Student: The target is a sensory transduction histidine kinase from Rhodospirillales, possibly just one domain of it: MVAALMDVIPHPIFFKGRDGRYLGCNSHFCQMLGYGYEEVVGKTVFEIAPSNLAQVYHEADLKLMEAGGTQCYASSVKYGDGLTRRGVFFKSVFHDKDGAPAGLVGMFYPMEFMLHVIDM

The starting binder is this nanobody: QVQLVESGGGSVQAGGSLRLSCAASGSISDLLVLGWFRQAPGKEREGVAALLNSDGSTYYANSVKGRFTVSLDNAKNTVYLQMNSLKPEDTALYYCAALPSYTGPISSLSALFYWGQGTQVTVSA

The two are predicted to dock like this:
């Protein structure tokens, strides 16, 4: 149900817990990676991405969780078709009912779609 | 903070060429994406070309591929748009835009972007 609601947004979306494990994603994220939803949930970036890219994502996540707020940075994603594509990650911390950081939500905005960023 | 100032617009006959410049004031080392957008009268603003600062990768709208080239001169802190084989449908106000690297508090996503004031390009048939 949550994944279906996030599919209204036409970009890959994911969210992770404090432990860095995926809590969920939308179908666009699954299509990007070539994984099923169940192949993503519970995994770390080191289990689903090339190690050099996973290191970048992990370090960015640590920085975001420490600073709070929102993050954007350029990186790459290896797609399920075997090709690596450039883009921008946008990530934000989300909080539990007590106001403590509980994880992050993120979106990958592929570079070819950056020309349409103002349509959002 | 970065300020963007476009120049190089003007009037040209179809088939002609122009080069737009976007001078950035301040440090460009933290800019992720530098790009050009355009808006013709009565139309929505559309993306034209973008450059990823980290590796120089470029992307173009289909309507300008093969005719336009975006580039960055780091020494001059200037982004260029070389426009060749211009057509009347390229007539528009052209804007330079940039997205910085960021981590921290922010009021909205639109606050992340820097925009220039625009430079007019007019292509006569």
């Amino acid at each position: 149900m949550v994944a279906a609601l996030m599919d209204v947004i036409p970009h890959p979306i994911f969210f992770k817990g404090r432990d860095g494990r995926y809590l969920g994603c939308n179908s666009h994220f699954c299509q990007m990676l070539g994984y099923g939803y169940e192949e993503v949930v519970g995994k770390t970036v080191f289990e689903i991405a090339p190690s050099n890219l996973a290191q970048v994502y992990h370090e960015a996540d640590l920085k975001l969780m420490e600073a709070g707020g929102t993050q954007c940075y350029a990186s790459s994603v290896k797609y399920g078709d075997g090709l690596t594509r450039r883009g921008v990650f946008f990530k934000s911390v989300f909080h539990d009912k007590d106001g403590a950081p509980a994880g992050l939500v993120g979106m990958f905005y592929p570079m070819e779609f950056m020309l349409h960023v103002i349509d959002m | 903070q970065v300020q963007l100032v476009e120049s190089g617009g003007g009037s040209v006959q179809a088939g002609g060429s122009l080069r737009l410049s976007c001078a950035a004031s301040g440090s460009i080392s933290d800019l992720l994406v530098l790009g050009w957008f355009r808006q013709a009268p009565g139309k929505e603003r559309e993306g034209v070309a973008a450059l990823l600062n980290s590796d120089g990768s470029t992307y173009y709208a289909n309507s300008v591929k093969g005719r336009f080239t975006v580039s960055l001169d780091n020494a001059k802190n200037t982004v260029y748009l070389q426009m060749n084989s211009l057509k009347p449908e390229d007539t528009a106000l052209y804007y330079c835009a940039a997205l910085p690297s960021y981590t921290g508090p922010i009021s909205s996503l639109s606050a992340l972007f820097y925009w220039g004031q625009g430079t007019q390009v007019t292509v006569s048939a």

Tutor: All the structures and outcomes here are computed predictions, and none has been tested by experiment.

Student: With each chain numbered sequentially, the first mutant of the nanobody is L51I/G104D. Is binding up, down, or flat?

Tutor: Flat, by prediction, so the start remains the working design. Position 51 in CDR2 has no stable target contact with either side chain. In CDR3, G104 makes a main-chain hydrogen bond with target T70, whereas aspartate only grazes that residue. The binder also loses the backbone bond from Y102 to target C72 and the packing of I106 on target T70. The contacts don't explain why these losses are tolerated.

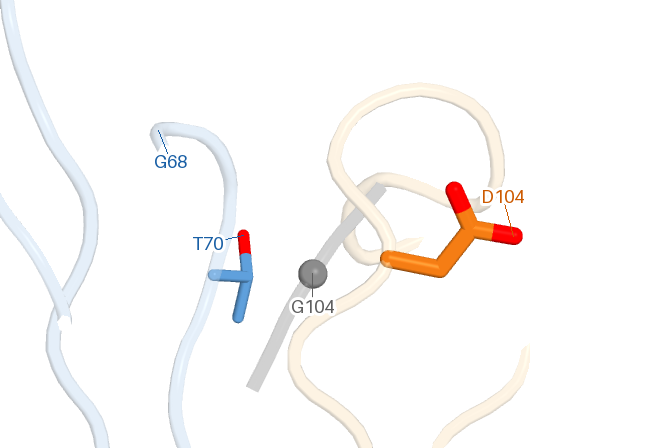
G104D is shown near target G68 and T70, with the old side chain in gray, the new one in orange and target residues in blue. Throughout, dashed lines are the polar contacts of just the one model drawn; the text follows the consensus of the predictions, so the two can differ.

Student: What does T103N do to affinity for the target?

Tutor: Nothing meaningful; predicted affinity holds steady. The CDR3 threonine rests against target K63, L64 and Q71, while asparagine merely brushes target T70. Binder L109 picks up packing against target F90 and M107, which may compensate. The working design keeps T103.

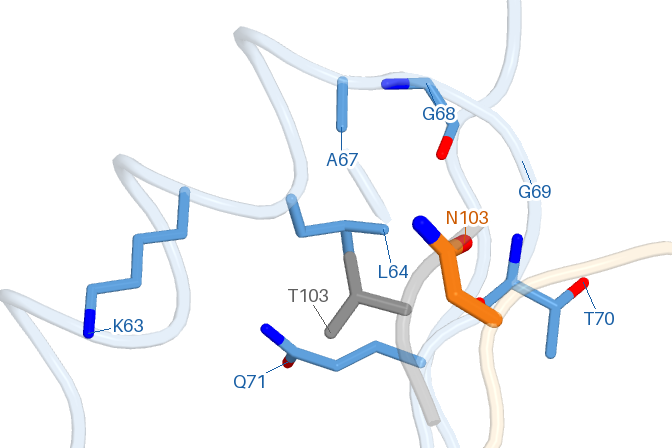
T103N is shown with target K63, L64 and the stretch from A67 to Q71.

Student: Is the effect of I106R on affinity positive, negative, or null?

Tutor: Positive in the prediction, and this mutant becomes the working design. Isoleucine at this CDR3 position packs against T70, on a target strand. Arginine instead hydrogen-bonds with that residue, including a bond between the two backbones. Binder Y102 and L109 also settle against target T70, and binder T103 gains a hydrogen bond to target Q71. The benefit may come from seating the loop better along the strand, since no salt bridge appears.

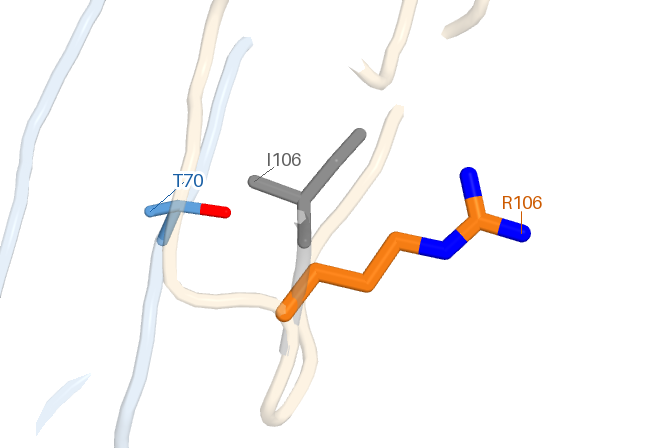
I106R is shown beside target T70.

Student: Does Y102Q improve binding, or is it a liability?

Tutor: It's a predicted liability, so tyrosine stays. Y102 in CDR3 lies against target T70 and pairs its backbone with target C72. Glutamine holds neither contact, and neighbouring T103 comes away from target K63 and L64. Although glutamine has the same backbone groups, the ring may help position this part of the loop.

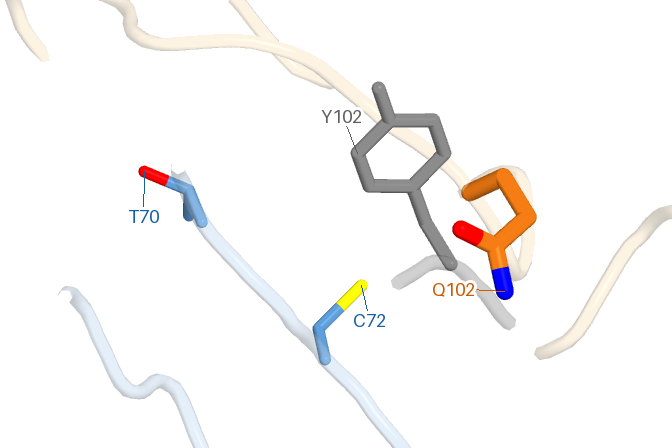
Y102Q is shown with target T70 and C72.

Student: Where does the G104N mutant stand relative to the working design?

Tutor: Behind it in predicted binding, so it is dropped. Glycine's backbone bond to target T70 disappears, and asparagine finds no lasting contact. Binder T103 also loses its packing on target K63. Glycine may suit the local geometry, though the earlier mutant containing G104D holds level, so it is not indispensable in every background.

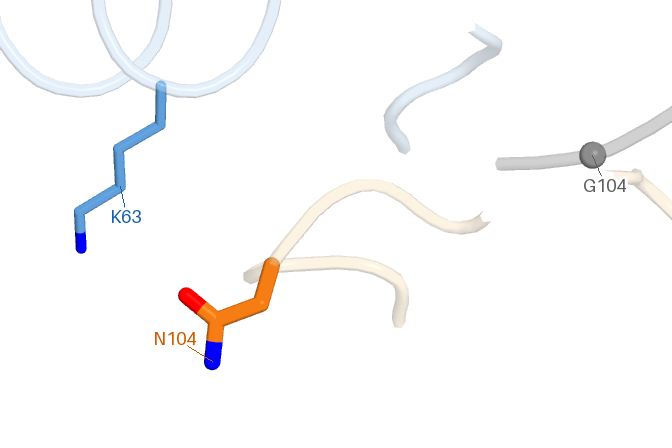
G104N is shown near target K63, with the old binder laid onto the new pose.

Student: Up, down, or flat: how does L99W affect binding?

Tutor: Down, as modelled, and leucine is retained. L99 in CDR3 sits against target C72 and F90. Tryptophan keeps both and also reaches target M114 and V117, so the contacts alone don't explain the decline. The bulky ring may fit awkwardly where leucine fits easily, and touching more residues need not mean a better interface.

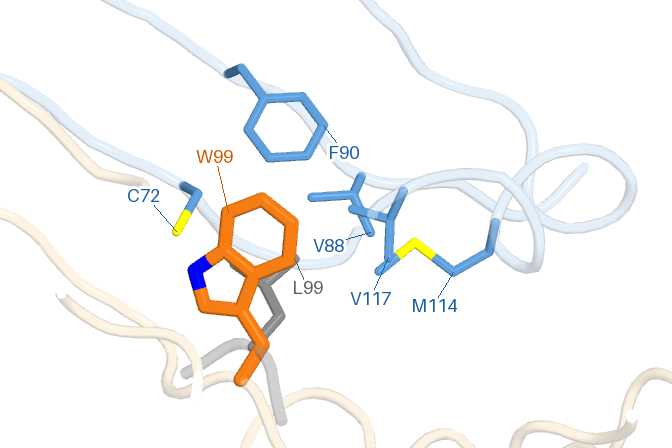
L99W is shown among target C72, V88, F90, M114 and V117.

Student: What does Y102L do to the binder's affinity?

Tutor: It lowers the predicted affinity and is not kept. Leucine preserves the packing on target T70 and the backbone bond to target C72, and even adds packing on the latter. The losses are nearby: binder T103 gives up target L64 and its hydrogen bond to target Q71, and binder R106 loses its main-chain pairing with target T70. Hydrophobicity alone seems insufficient to support the surrounding loop.

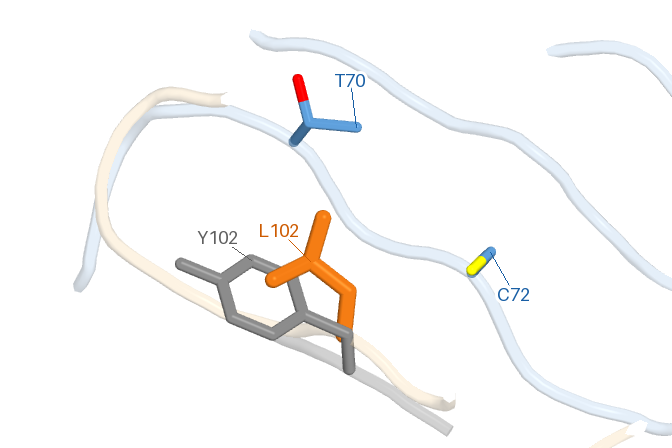
Y102L is shown next to target T70 and C72.

Student: Is the effect of L52F positive, negative, or null?

Tutor: Null for computed affinity, so L52 stays. This CDR2 leucine touches target M111, and phenylalanine extends the contact to target V88 and M114. That nonpolar patch apparently has room for a ring but offers no net reward for it.

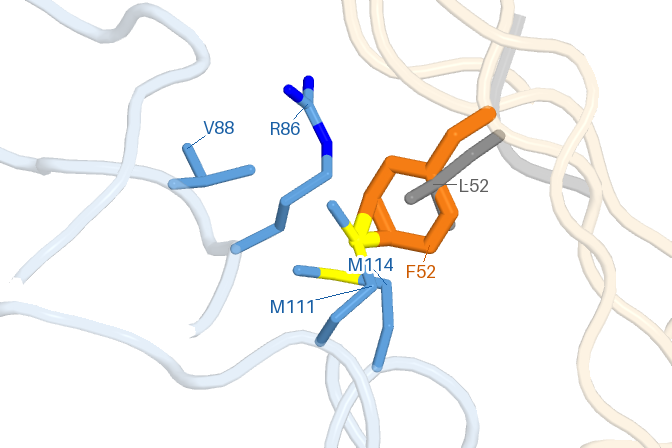
L52F is shown with target R86, V88, M111 and M114.

Student: Does P100A/S101G help binding, or is it a liability?

Tutor: It improves predicted binding, and both replacements enter the working design. These CDR3 positions only skim target C72 before and after, and position 101 loses a faint touch on target Y73. Elsewhere, binder F113 gains target M120, while binder F37, Y59 and Y102 lose packing on target I118, E112 and T70, respectively. Those contacts don't account for the gain. Removing a proline and adding a glycine might let the loop relax, but neither replacement can be credited alone.

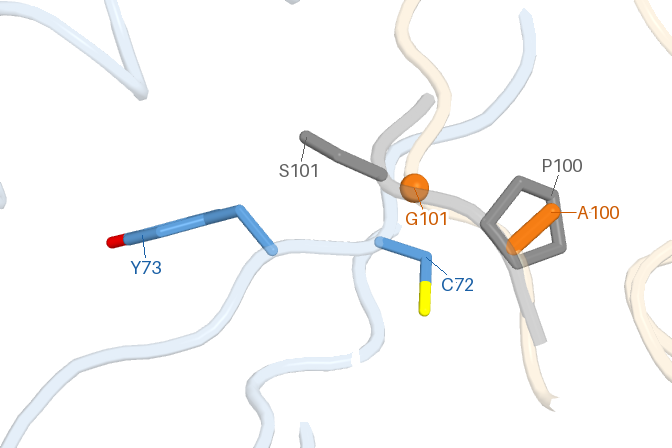
P100A/S101G is shown beside target C72 and Y73.

Student: Where does Y102K/T103N stand against the working design?

Tutor: Far behind in predicted binding, so neither replacement is kept. Lysine retains the backbone bond to target C72. Asparagine still packs and hydrogen-bonds with target Q71, but lacks threonine's contacts with K63 and L64 on the target helix. T103N alone is neutral in the starting design, which casts suspicion on the lysine, but the loop has since changed and this mutant cannot separate the two.

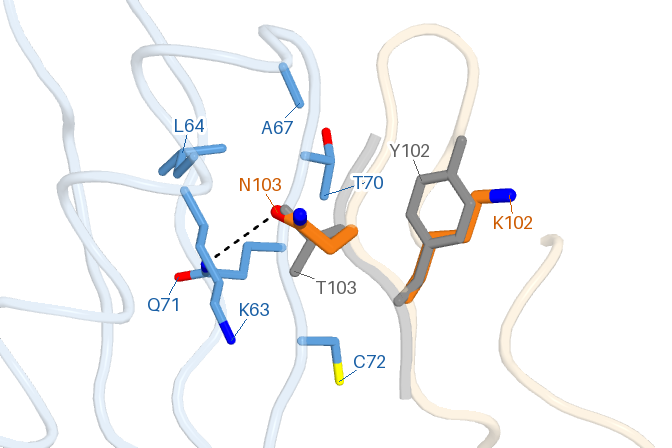
Y102K/T103N is shown with target K63, L64, A67, T70, Q71 and C72.

Student: Is binding up, down, or flat with L109F?

Tutor: Up, according to the prediction, and F109 joins the working design. Leucine at this CDR3 position contacts target T70 and F90; phenylalanine keeps both and adds target K91. Binder Y102 regains its packing on target T70, and main-chain bonds form from binder G104 to target G69 and from binder R106 to target T70. A flat ring plausibly covers these strand residues well and steadies the loop beside them.

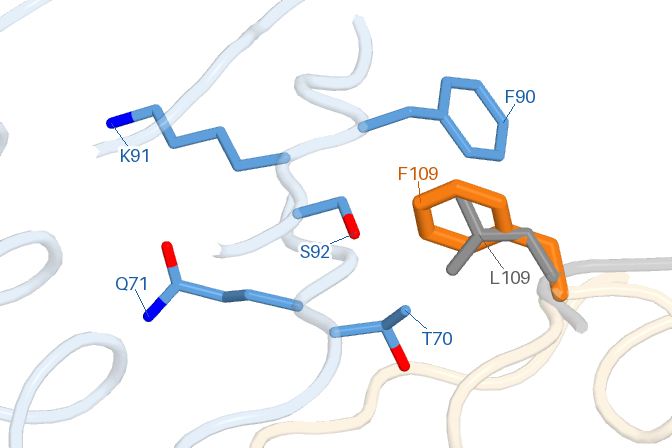
L109F is shown with target T70, Q71, F90, K91 and S92.

Student: What does V33P do to affinity?

Tutor: It lowers predicted affinity sharply, so valine stays. V33 in CDR1 nestles against target M111 and M114, whereas proline only grazes target R86. The whole pose shifts, with binder L32 moving from target C72 and Y73 to target A74 and R86. Proline restricts the backbone and lacks an amide hydrogen, so it may distort this segment as well as forfeiting valine's packing.

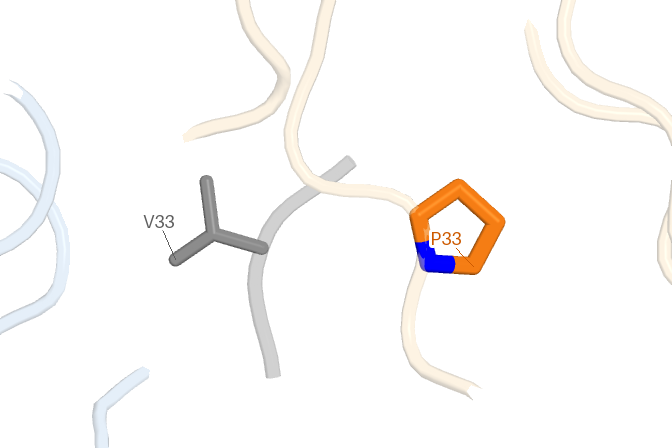
V33P is shown with the old binder laid onto the new pose and no target residue near enough to draw.

Student: Is the effect of A50P/R106K positive, negative, or null?

Tutor: Negative for modelled affinity, and the working design is unchanged. A50 in CDR2 lightly touches target M111 and L115, and proline packs against the latter. Lysine reproduces arginine's hydrogen bonds with target T70. Around target R86, binder D55 loses packing while binder S54 gains a hydrogen bond. No clear cause emerges from these contacts. Backbone strain from proline is possible, but either replacement could be responsible.

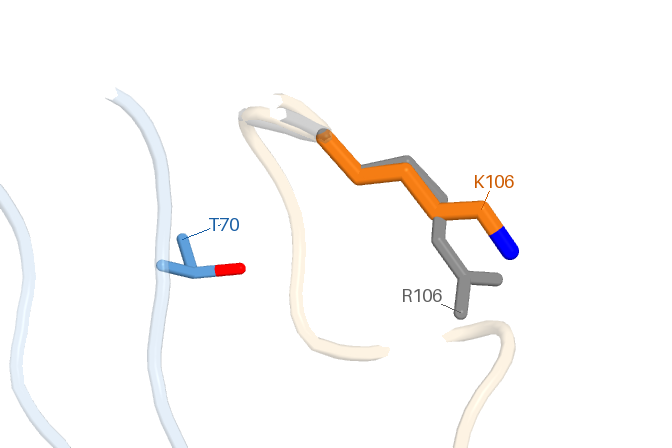
R106K is shown beside target T70.

Student: Is Y102N an improvement or a liability?

Tutor: A severe liability for predicted binding, and it is discarded. Asparagine keeps the backbone bond to target C72 and trades the ring's packing on target T70 for hydrogen bonds. Meanwhile, binder G104 loses its backbone bond to target G69, and binder V33 loses target M114. Together with the glutamine and leucine mutants, this suggests that tyrosine supports the interface in a way smaller side chains do not, whether polar or greasy.

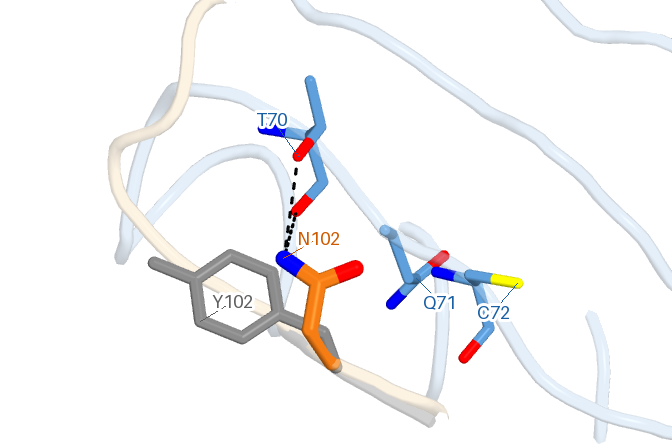
Y102N is shown with target T70, Q71 and C72.

Student: Where does P105L stand relative to the working design?

Tutor: Behind it in computed binding, so proline remains. P105 in CDR3 makes only glancing contact with target A67 and G69. Leucine packs against target G68, but binder G104 and R106 lose their main-chain pairings with target G69 and T70, and binder Y102 loses its packing on target T70. This proline probably helps by shaping the loop for its neighbours.

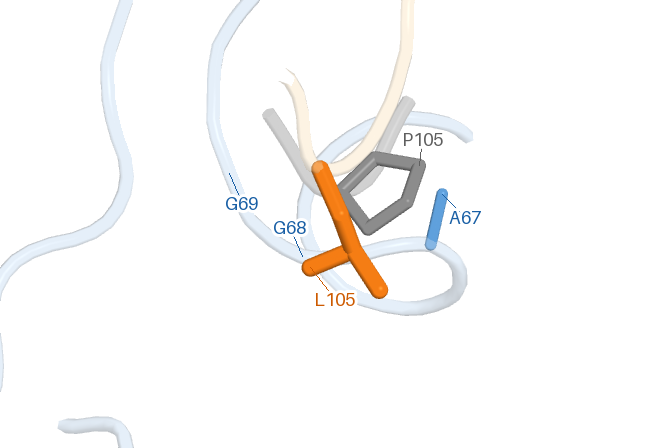
P105L is shown near target A67, G68 and G69.

Student: Does Y59L send binding up, down, or leave it flat?

Tutor: The prediction is flat, so Y59 is retained. This CDR2 tyrosine contacts target M111, while leucine also reaches target E112 and L115. Binder F113 gains target V117, but binder V33 loses target M111, so the packing may simply be redistributed.

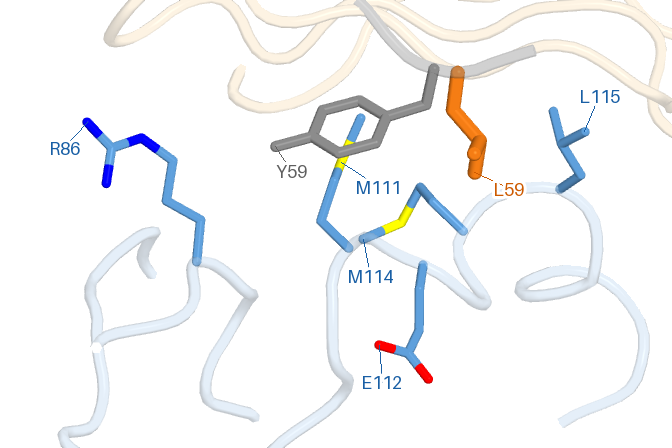
Y59L is shown with target R86, M111, E112, M114 and L115.

Student: Which design comes out best overall?

Tutor: The one carrying P100A/S101G/I106R/L109F, all in CDR3. It is predicted to bind far better than the start, and its interface is modelled with confidence. Its sequence is: QVQLVESGGGSVQAGGSLRLSCAASGSISDLLVLGWFRQAPGKEREGVAALLNSDGSTYYANSVKGRFTVSLDNAKNTVYLQMNSLKPEDTALYYCAALAGYTGPRSSFSALFYWGQGTQVTVSA

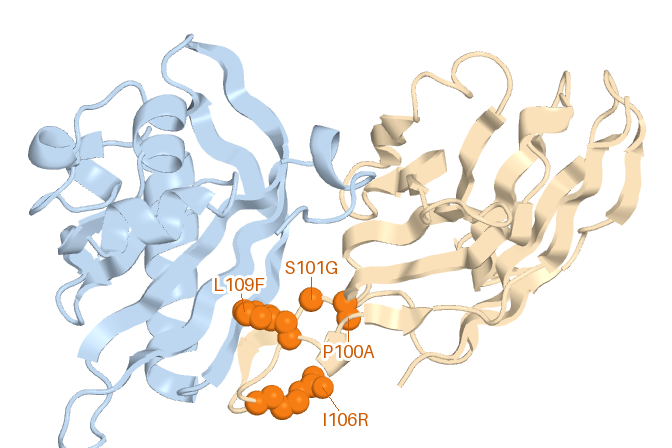
The final complex is shown with the target in pale blue, the binder in pale orange and the side chains that differ from the start as orange spheres.

Student: What does this target want from a binder?

Tutor: The predictions favor a CDR3 whose backbone pairs with the target strand from G69 to C72, through binder Y102, G104 and R106. In that loop they prefer tyrosine at 102, threonine at 103, glycine at 104, proline at 105 and arginine over isoleucine at 106, with alanine and glycine together at 100 and 101. Against target F90, they favor a moderately sized leucine at binder position 99 and an aromatic ring at 109.

Outside CDR3, binder L32 covers target C72 and Y73, hydrophobic side chains at binder positions 33, 52 and 59 gather around target M111, and binder D55 forms a salt bridge with target R86. The binder tolerates phenylalanine at 52 and leucine at 59 without gaining from them.

The predictions argue against proline at binder position 33, tryptophan at 99, asparagine at 104, leucine at 105, the A50P/R106K pair and every tested substitute for Y102. Above all, they disfavor gaining a local contact at the expense of the loop's backbone pairing with the target.